# Reading an antibody interface with Rickettsia RP866, one mutation at a time

The starting design is an antibody Fv modelled against nucleoid-associated protein RP866 from Rickettsia prowazekii. Its light chain lies across the target's strands, while its heavy chain reaches the neighbouring loops and a helix. All structures and binding outcomes here are computational predictions, and none has been measured.

Target sequence: MVNFNQFLKQAQSMQKKMQEAQEQMANTRYTGKAGGMLVEIIITGKGEVEKISIDESLLKTEEKEMLEDLIKVAFNDAKQKCDEDSQNSLSGALNGMSLPPGFKIPF

Starting design: VH: QVQLVQSGAEVKKPGSSVKVSCKASGGSFRYTYYHWVRQAPGQGLEWMGGIILTIDTADYNQRFKGRVTITADESTSTAYMELSSLRSEDTAVYYCAREPDYYDPVPGILYWGQGTLVTVSS VL: DIVMTQTPLSLSVTPGQPASISCRSSQSLLSDFGLTRLHWYLQKPGQSPQLLIYFASNRASGVPDRFSGSGSGTDFTLKISRVEAEDVGVYYCMQELQRPSTFGQGTKLEIK

This is the structural model for those sequences.
């Protein structure tokens, strides 16, 4: 009864903090690169590609495989930064909250 | 371990050319960017240009305007820098250097050769 | 070309004391991708240059934590919290935002 209402308020507060953290992440940008300045990519915290830069030396038919490899590396570099920051941000938002026994985070 | 070994010192007359070699060993050669940087005696560092080992197009510092030719031989993992129409002010130590592997988050010029002294005197 | 200006050009420091080297660029070194493309190199006597700091503030592998880089835009600083005998050499800042890449004039660090 009283403990149940306190549990619901804690759950609602946690959900709000998690939503705020997710919104902050969506507004954050992550830069990945490959081959120095050859390929650079910006993604959002939602994983959307915002910007790509490709060095003109890669815009030749014979460089197709190199370009594909470098795009992959640059994107994965950005994604790794995003994934790491997402994990830290959510942990920080949940820091200091007490969860009742058996409660699981609903995400 | 990445190592860059350059050709030996040279003494040249004004108006001639010099070609310095840089052989790479160790590490990944895939999509490797090589830089050439020179240093006149008692002076600072000057970027001359660079090349990706597998790409035919080199980048040049326009200060040298057509006097520098940078090439590479992928089969021997060797980069070359040729400087023509030599002048006394071209007396310098010439470094080859390369960037980290293409997937490495560290930028810039990381591995340096031992340098090649080119002396231009009449 | 982006001009890189270092001050001082020469610095004499008592061992254990701090040192500070300034580097100014003729334009911002912040890329459209949010990277500050400014690096610091140390050339010890008789040696090739070695990377010390990249992207203005990141220490390269094996660089002691007494070295730190800071700054943004056009003004950058390399600090050594406690100078040791092994720190003797010439320090260069370098920009890689635009080609040609350009270096500062160098700062020679000596021990008193």
């Amino acid at each position: 009864m009283v403990n149940f209402n306190q549990f619901l308020k804690q759950a609602q507060s946690m959900q709000k903090k998690m939503q705020e953290a997710q919104e902050q992440m969506a507004n954050t940008r992550y830069t990945g690169k490959a081959g120095g300045m050859l390929v650079e990519i910006i993604i959002t915290g939602k994983g959307e590609v915002e910007k790509i830069s490709i060095d003109e030396s890669l815009l030749k038919t014979e460089e197709k495989e190199m370009l594909e490899d470098l795009i992959k590396v640059a994107f994965n570099d950005a994604k790794q930064k995003c994934d790491e920051d997402s994990q830290n941000s959510l942990s920080g938002a949940l820091n200091g909250m007490s969860l009742p026994p058996g409660f699981k985070i609903p995400f | 371990q990445v190592q860059l070994v350059q050709s030996g010192a040279e003494v040249k007359k004004p108006g001639s050319s010099v070609k310095v070699s840089c052989k790479a060993s160790g590490g990944s050669f895939r999509y490797t960017y090589y830089h050439w940087v020179r240093q006149a005696p008692g002076q600072g560092l000057e970027w001359m240009g660079g090349i990706i080992l597998t790409i035919d197009t080199a980048d040049y510092n326009q200060r040298f305007k057509g006097r520098v030719t940078i090439t590479a031989d992928e089969s021997t993992s060797t980069a070359y820098m040729e400087l023509s129409s030599l002048r006394s002010e071209d007396t310098a130590v010439y470094y080859c250097a390369r960037e980290p592997d293409y997937y490495d988050p560290v930028p810039g010029i990381l591995y340096w050769g031992q340098g090649t002294l080119v002396t231009v005197s009449s | 070309d982006i001009v890189m200006t270092q001050t001082p050009l020469s610095l004499s420091v008592t061992p254990g004391q701090p040192a500070s080297i300034s580097c100014r660029s003729s334009q911002s070194l912040l890329s459209d991708f949010g990277l500050t493309r400014l690096h610091w190199y140390l050339q010890k006597p008789g040696q090739s240059p070695q990377l010390l700091i990249y992207f203005a503030s990141n220490r390269a592998s094996g660089v002691p934590d007494r070295f730190s880089g800071s700054g943004s835009g056009t003004d950058f600083t390399l600090k050594i919290s406690r100078v040791e005998a092994e720190d003797v050499g010439v320090y260069y800042c370098m920009q890689e935002l635009q080609r040609p890449s350009t270096f500062g004039q160098g700062t020679k660090l000596e021990i008193k």

Binder residues carry H: or L: for the heavy or light chain, and unprefixed residues belong to the target. Numbering runs sequentially along each chain.

In CDR-L1, L:Phe33 nestles among Thr31, Glu40 to Ile42, and Lys51 to Ser53. Nearby, L:Asp32 forms a salt bridge with Lys51, as does L:Arg37 with Glu40. On the heavy side, H:Tyr31 and H:Tyr102 cover the helix around Leu70, H:Arg30 pairs with Asp69, and H:Ile52 meets Leu38. The CDR-H3 backbone hydrogen-bonds to Lys33 and Gly35.

Each mutant is made from, and compared with, the best design so far, called the baseline.

## 1. L:G34L

In the L:G34L mutant, predicted recognition of the target is better. Glycine at this CDR-L1 position makes no consistent contact, whereas leucine rests against Arg29 and Ile42. Covering that strand surface with a nonpolar side chain probably explains the gain, which comes even as L:Asp32 trades its Lys51 salt bridge for a backbone hydrogen bond. L:Leu34 joins the baseline.

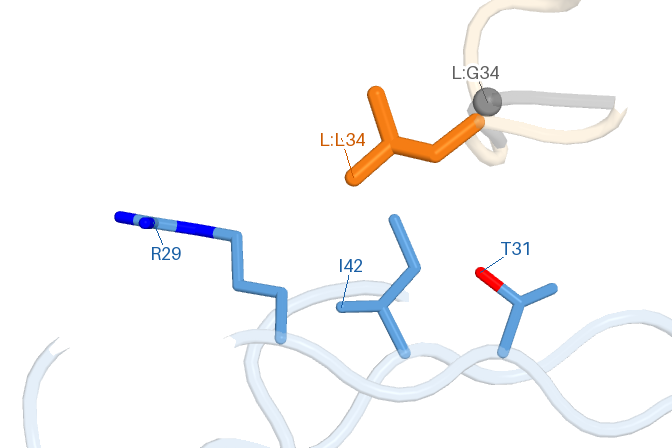
L:G34L with Arg29, Thr31 and Ile42, showing the old side chain in gray, the new one in orange and target residues in blue. In every panel, a dashed line is a polar contact in that particular model; only those that persist from model to model count as bonds in the text.

## 2. H:Y103F

For H:Y103F, the prediction is weakened binding relative to the baseline. This CDR-H3 tyrosine leans on Val73, and phenylalanine extends that contact to Met66, Asp69 and Leu70. H:Tyr102 also gains contacts, and H:Arg30 pairs with Glu63.

However, H:Ile52 leaves Leu38, and H:Asp104 loses its backbone hydrogen bond to Lys33. Those losses may outweigh the broader helix coverage. The tyrosine stays.

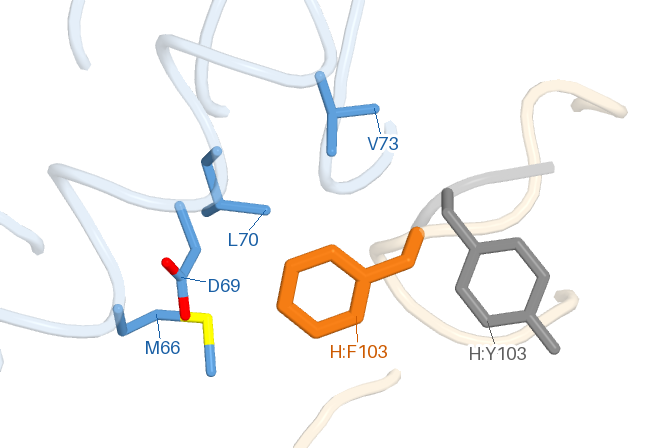
H:Y103F with Met66, Asp69, Leu70 and Val73.

## 3. L:L34H

If you make L:L34H, predicted binding goes down. Histidine only grazes Thr31 and Ile42, giving up leucine's fit against Arg29 and Ile42, and the L:Asp32 backbone bond to Lys51 disappears. A flat, polar ring seems less suited to this patch than a branched aliphatic group, so leucine remains.

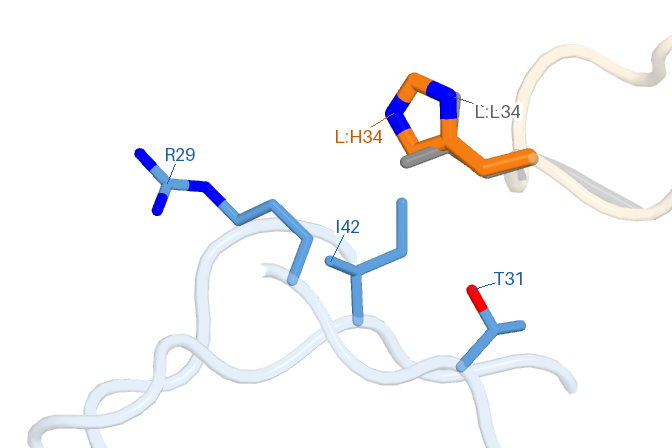
L:L34H beside Arg29, Thr31 and Ile42.

## 4. L:E96M

Mutant L:E96M has a computed affinity similar to the baseline's. The CDR-L3 glutamate just brushes Met37, and methionine finds no lasting partner, suggesting that this position contributes little directly. Elsewhere, H:Tyr31 gains contact and a hydrogen bond with Glu63, while L:Asp32 loses its bond to Lys51. The mutation is not carried forward.

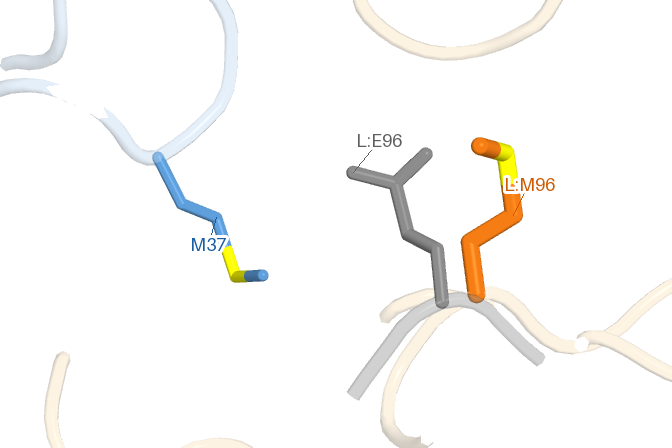
L:E96M with Met37.

## 5. L:R37T

With L:R37T, modelled recognition is far poorer. This CDR-L1 arginine lies along Met37 and forms a salt bridge with Glu40, using both its long stem and its charged tip. Threonine has neither feature. The mutant cannot be placed reliably on the target, so blaming those missing interactions is an inference from the baseline structure. Arginine is retained.

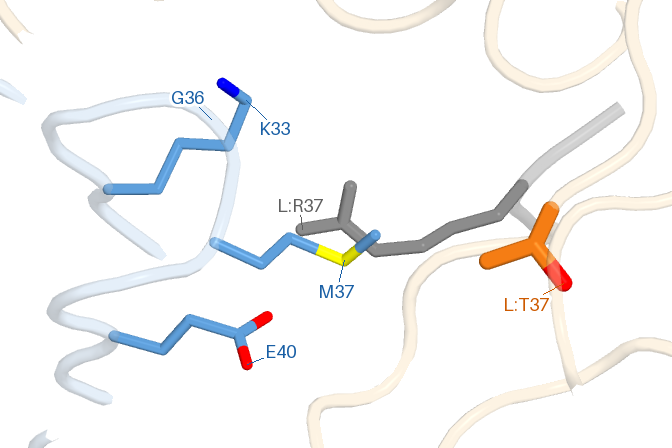
L:R37T with Lys33, Gly36, Met37 and Glu40.

## 6. L:D32S

For L:D32S, the prediction is essentially unchanged binding. The CDR-L1 aspartate has a backbone hydrogen bond to Lys51, while serine merely skims Ile42 and Lys51. The original salt bridge is already absent from this baseline, which may be why removing the charge matters so little. The baseline keeps aspartate.

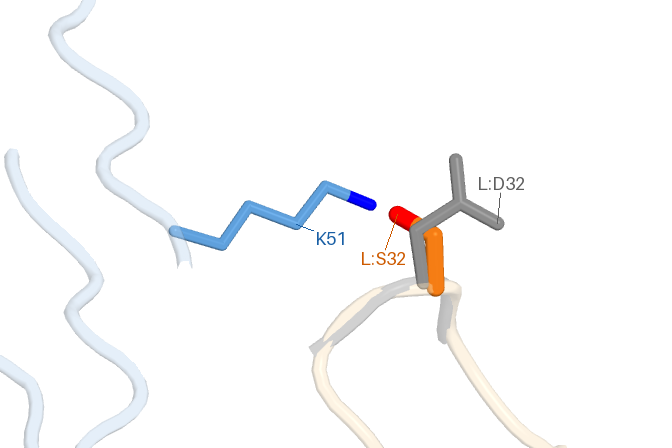
L:D32S beside Lys51.

## 7. H:T57D

Make H:T57D and predicted binding stays about where it is. In the baseline, this CDR-H2 threonine has only glancing contact with Ser57 and Lys60. You might expect aspartate to pair with the lysine, but it only brushes Ser57: a nearby opposite charge does not guarantee a salt bridge. Threonine stays.

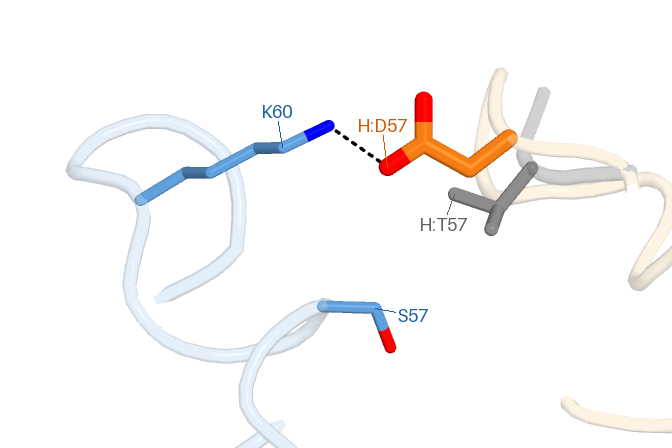
H:T57D with Ser57 and Lys60.

## 8. L:R37G

Mutant L:R37G has a much lower predicted affinity than the baseline. Glycine removes the side chain that engages Met37 and Glu40, and it may also loosen CDR-L1. No trustworthy bound arrangement emerges to inspect. Since threonine also fares badly, losing arginine's interactions is the simplest shared explanation. The baseline is unchanged.

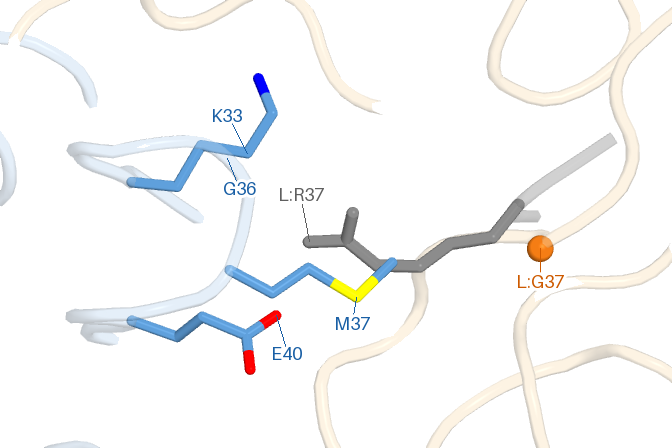
L:R37G with Lys33, Gly36, Met37 and Glu40.

## 9. L:L35Y

In the L:L35Y mutant, recognition is predicted to be poorer. The CDR-L1 leucine sits against Thr31. Tyrosine preserves that contact and adds hydrogen bonds to Lys81 and the Thr31 backbone, while L:Asp32 loses its bond to Lys51. These contacts do not readily explain the decline. Leucine is kept.

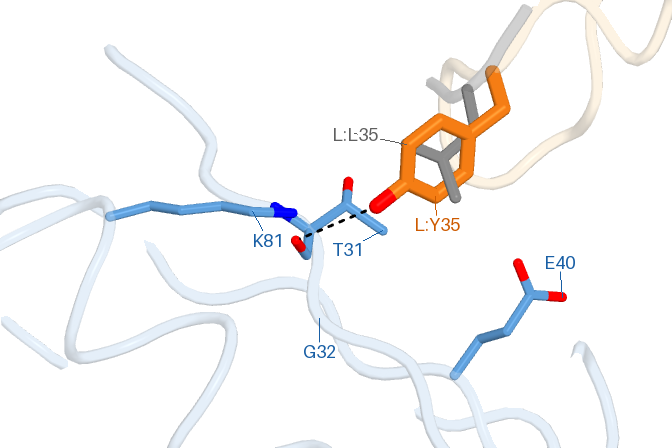
L:L35Y with Thr31, Gly32, Glu40 and Lys81.

## 10. H:P107D

For H:P107D, the prediction is improved binding. Proline at this CDR-H3 position hardly reaches Lys33, but aspartate lies against it and forms a salt bridge. Neighbouring H:Val106 also gains a backbone hydrogen bond to Lys33. The benefit plausibly combines charge pairing with a loop that can adjust once proline's ring is gone. H:Asp107 enters the baseline alongside L:Leu34.

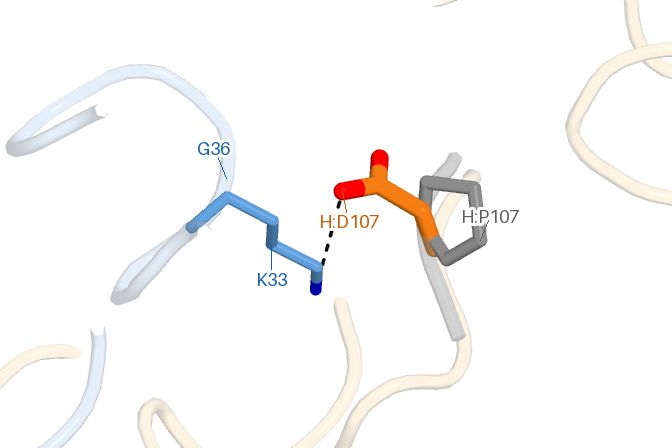
H:P107D beside Lys33 and Gly36.

## 11. H:I55D

If you make H:I55D, modelled binding goes up. Direct contact actually shrinks: the CDR-H2 isoleucine rests on Ser57 and Met66, while aspartate only grazes Ser57.

The gain may be indirect, since H:Thr54 now hydrogen-bonds to Ser57 and H:Arg30 forms a salt bridge with Glu63. There are apparent costs too, as H:Arg30 approaches the similarly charged Lys60 and L:Phe55 leaves Lys33. H:Asp55 is carried forward.

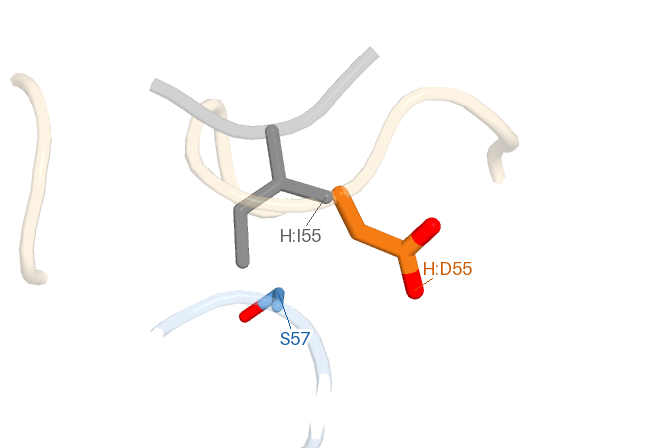
H:I55D near Ser57, with the old binder superimposed on the new pose.

## 12. H:D107I

Mutant H:D107I has a lower computed affinity than the baseline. Isoleucine touches Lys33, Gly36 and Met37 but cannot keep aspartate's salt bridge. H:Pro105 gains a backbone bond to Lys33 and H:Arg30 no longer crowds Lys60, apparently without making up the difference. Together with the proline comparison, this suggests that charge matters more here than nonpolar coverage. Aspartate remains.

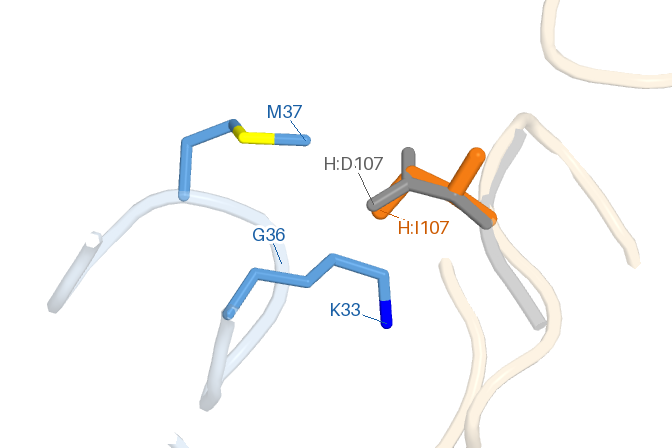
H:D107I with Lys33, Gly36 and Met37.

## 13. H:T54L

With H:T54L, predicted recognition is about the same. The CDR-H2 threonine hydrogen-bonds to Ser57 and has a backbone bond to Lys60. Leucine instead fits against Leu38, Ser57, Leu58 and Glu63, in what looks like an even exchange of polar bonds for surface contact. The baseline retains threonine.

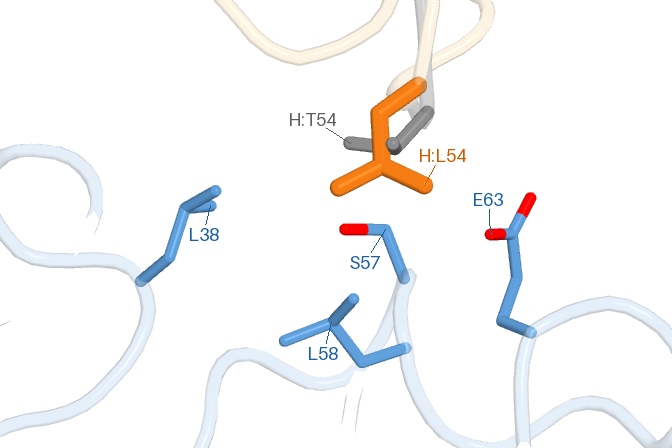
H:T54L with Leu38, Ser57, Leu58 and Glu63.

## 14. H:Y31T

For H:Y31T, the prediction is sharply weakened binding. In this baseline, the CDR-H1 tyrosine lies over Glu63 and Met66 and hydrogen-bonds to Glu63. Threonine keeps only the Met66 contact, probably because it is too short to put its hydroxyl in the same place or replace the ring's surface. Added contacts from H:Thr54 and H:Tyr102, and separation of H:Arg30 from Lys60, do not compensate. Tyrosine stays.

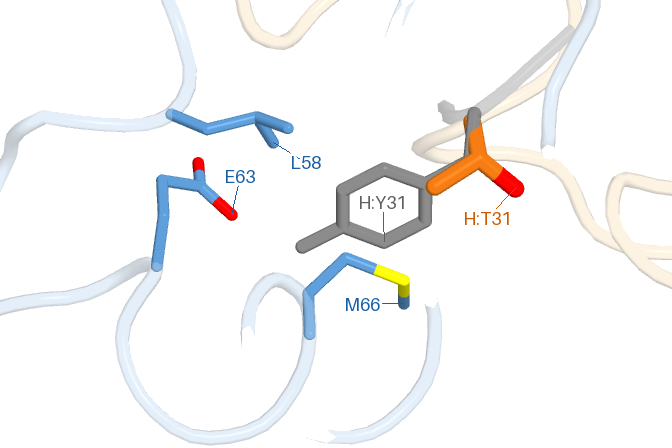
H:Y31T with Leu58, Glu63 and Met66.

## The best design and what the target wants

The best design combines L:G34L, H:P107D and H:I55D, and is predicted to bind far better than the start.

Final design: VH: QVQLVQSGAEVKKPGSSVKVSCKASGGSFRYTYYHWVRQAPGQGLEWMGGIILTDDTADYNQRFKGRVTITADESTSTAYMELSSLRSEDTAVYYCAREPDYYDPVDGILYWGQGTLVTVSS VL: DIVMTQTPLSLSVTPGQPASISCRSSQSLLSDFLLTRLHWYLQKPGQSPQLLIYFASNRASGVPDRFSGSGSGTDFTLKISRVEAEDVGVYYCMQELQRPSTFGQGTKLEIK

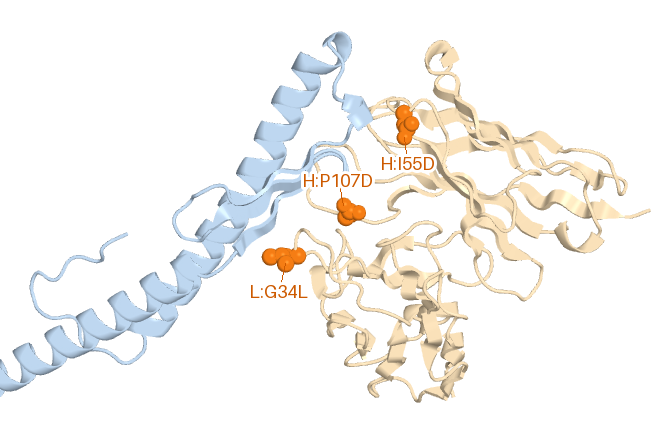
The whole final complex, with the target pale blue, the binder pale orange and side chains that differ from the start as orange spheres.

On the light chain, the predictions strongly favor the long, positive L:Arg37 against Met37 and Glu40. They also prefer leucine at L:34, over Arg29 and Ile42, and at L:35, beside Thr31. The aromatic L:Phe33 contacts the strands broadly, although no mutant tests it.

On the heavy chain, they strongly favor H:Tyr31, with its ring and hydroxyl at Met66 and Glu63. They also prefer an acidic H:107 facing Lys33, tyrosine at H:103 beside Val73, and aspartate over isoleucine at H:55, probably for indirect reasons. H:54, H:57, L:32 and L:96 each tolerate the one alternative tried.

Above all, the predictions argue against shortening L:Arg37 or H:Tyr31. They also disfavor histidine at L:34, tyrosine at L:35, phenylalanine at H:103 and isoleucine at H:107. The last three all touch more of the target than the residues they replace, so check what a mutation gives up across the whole interface before trusting its new contacts.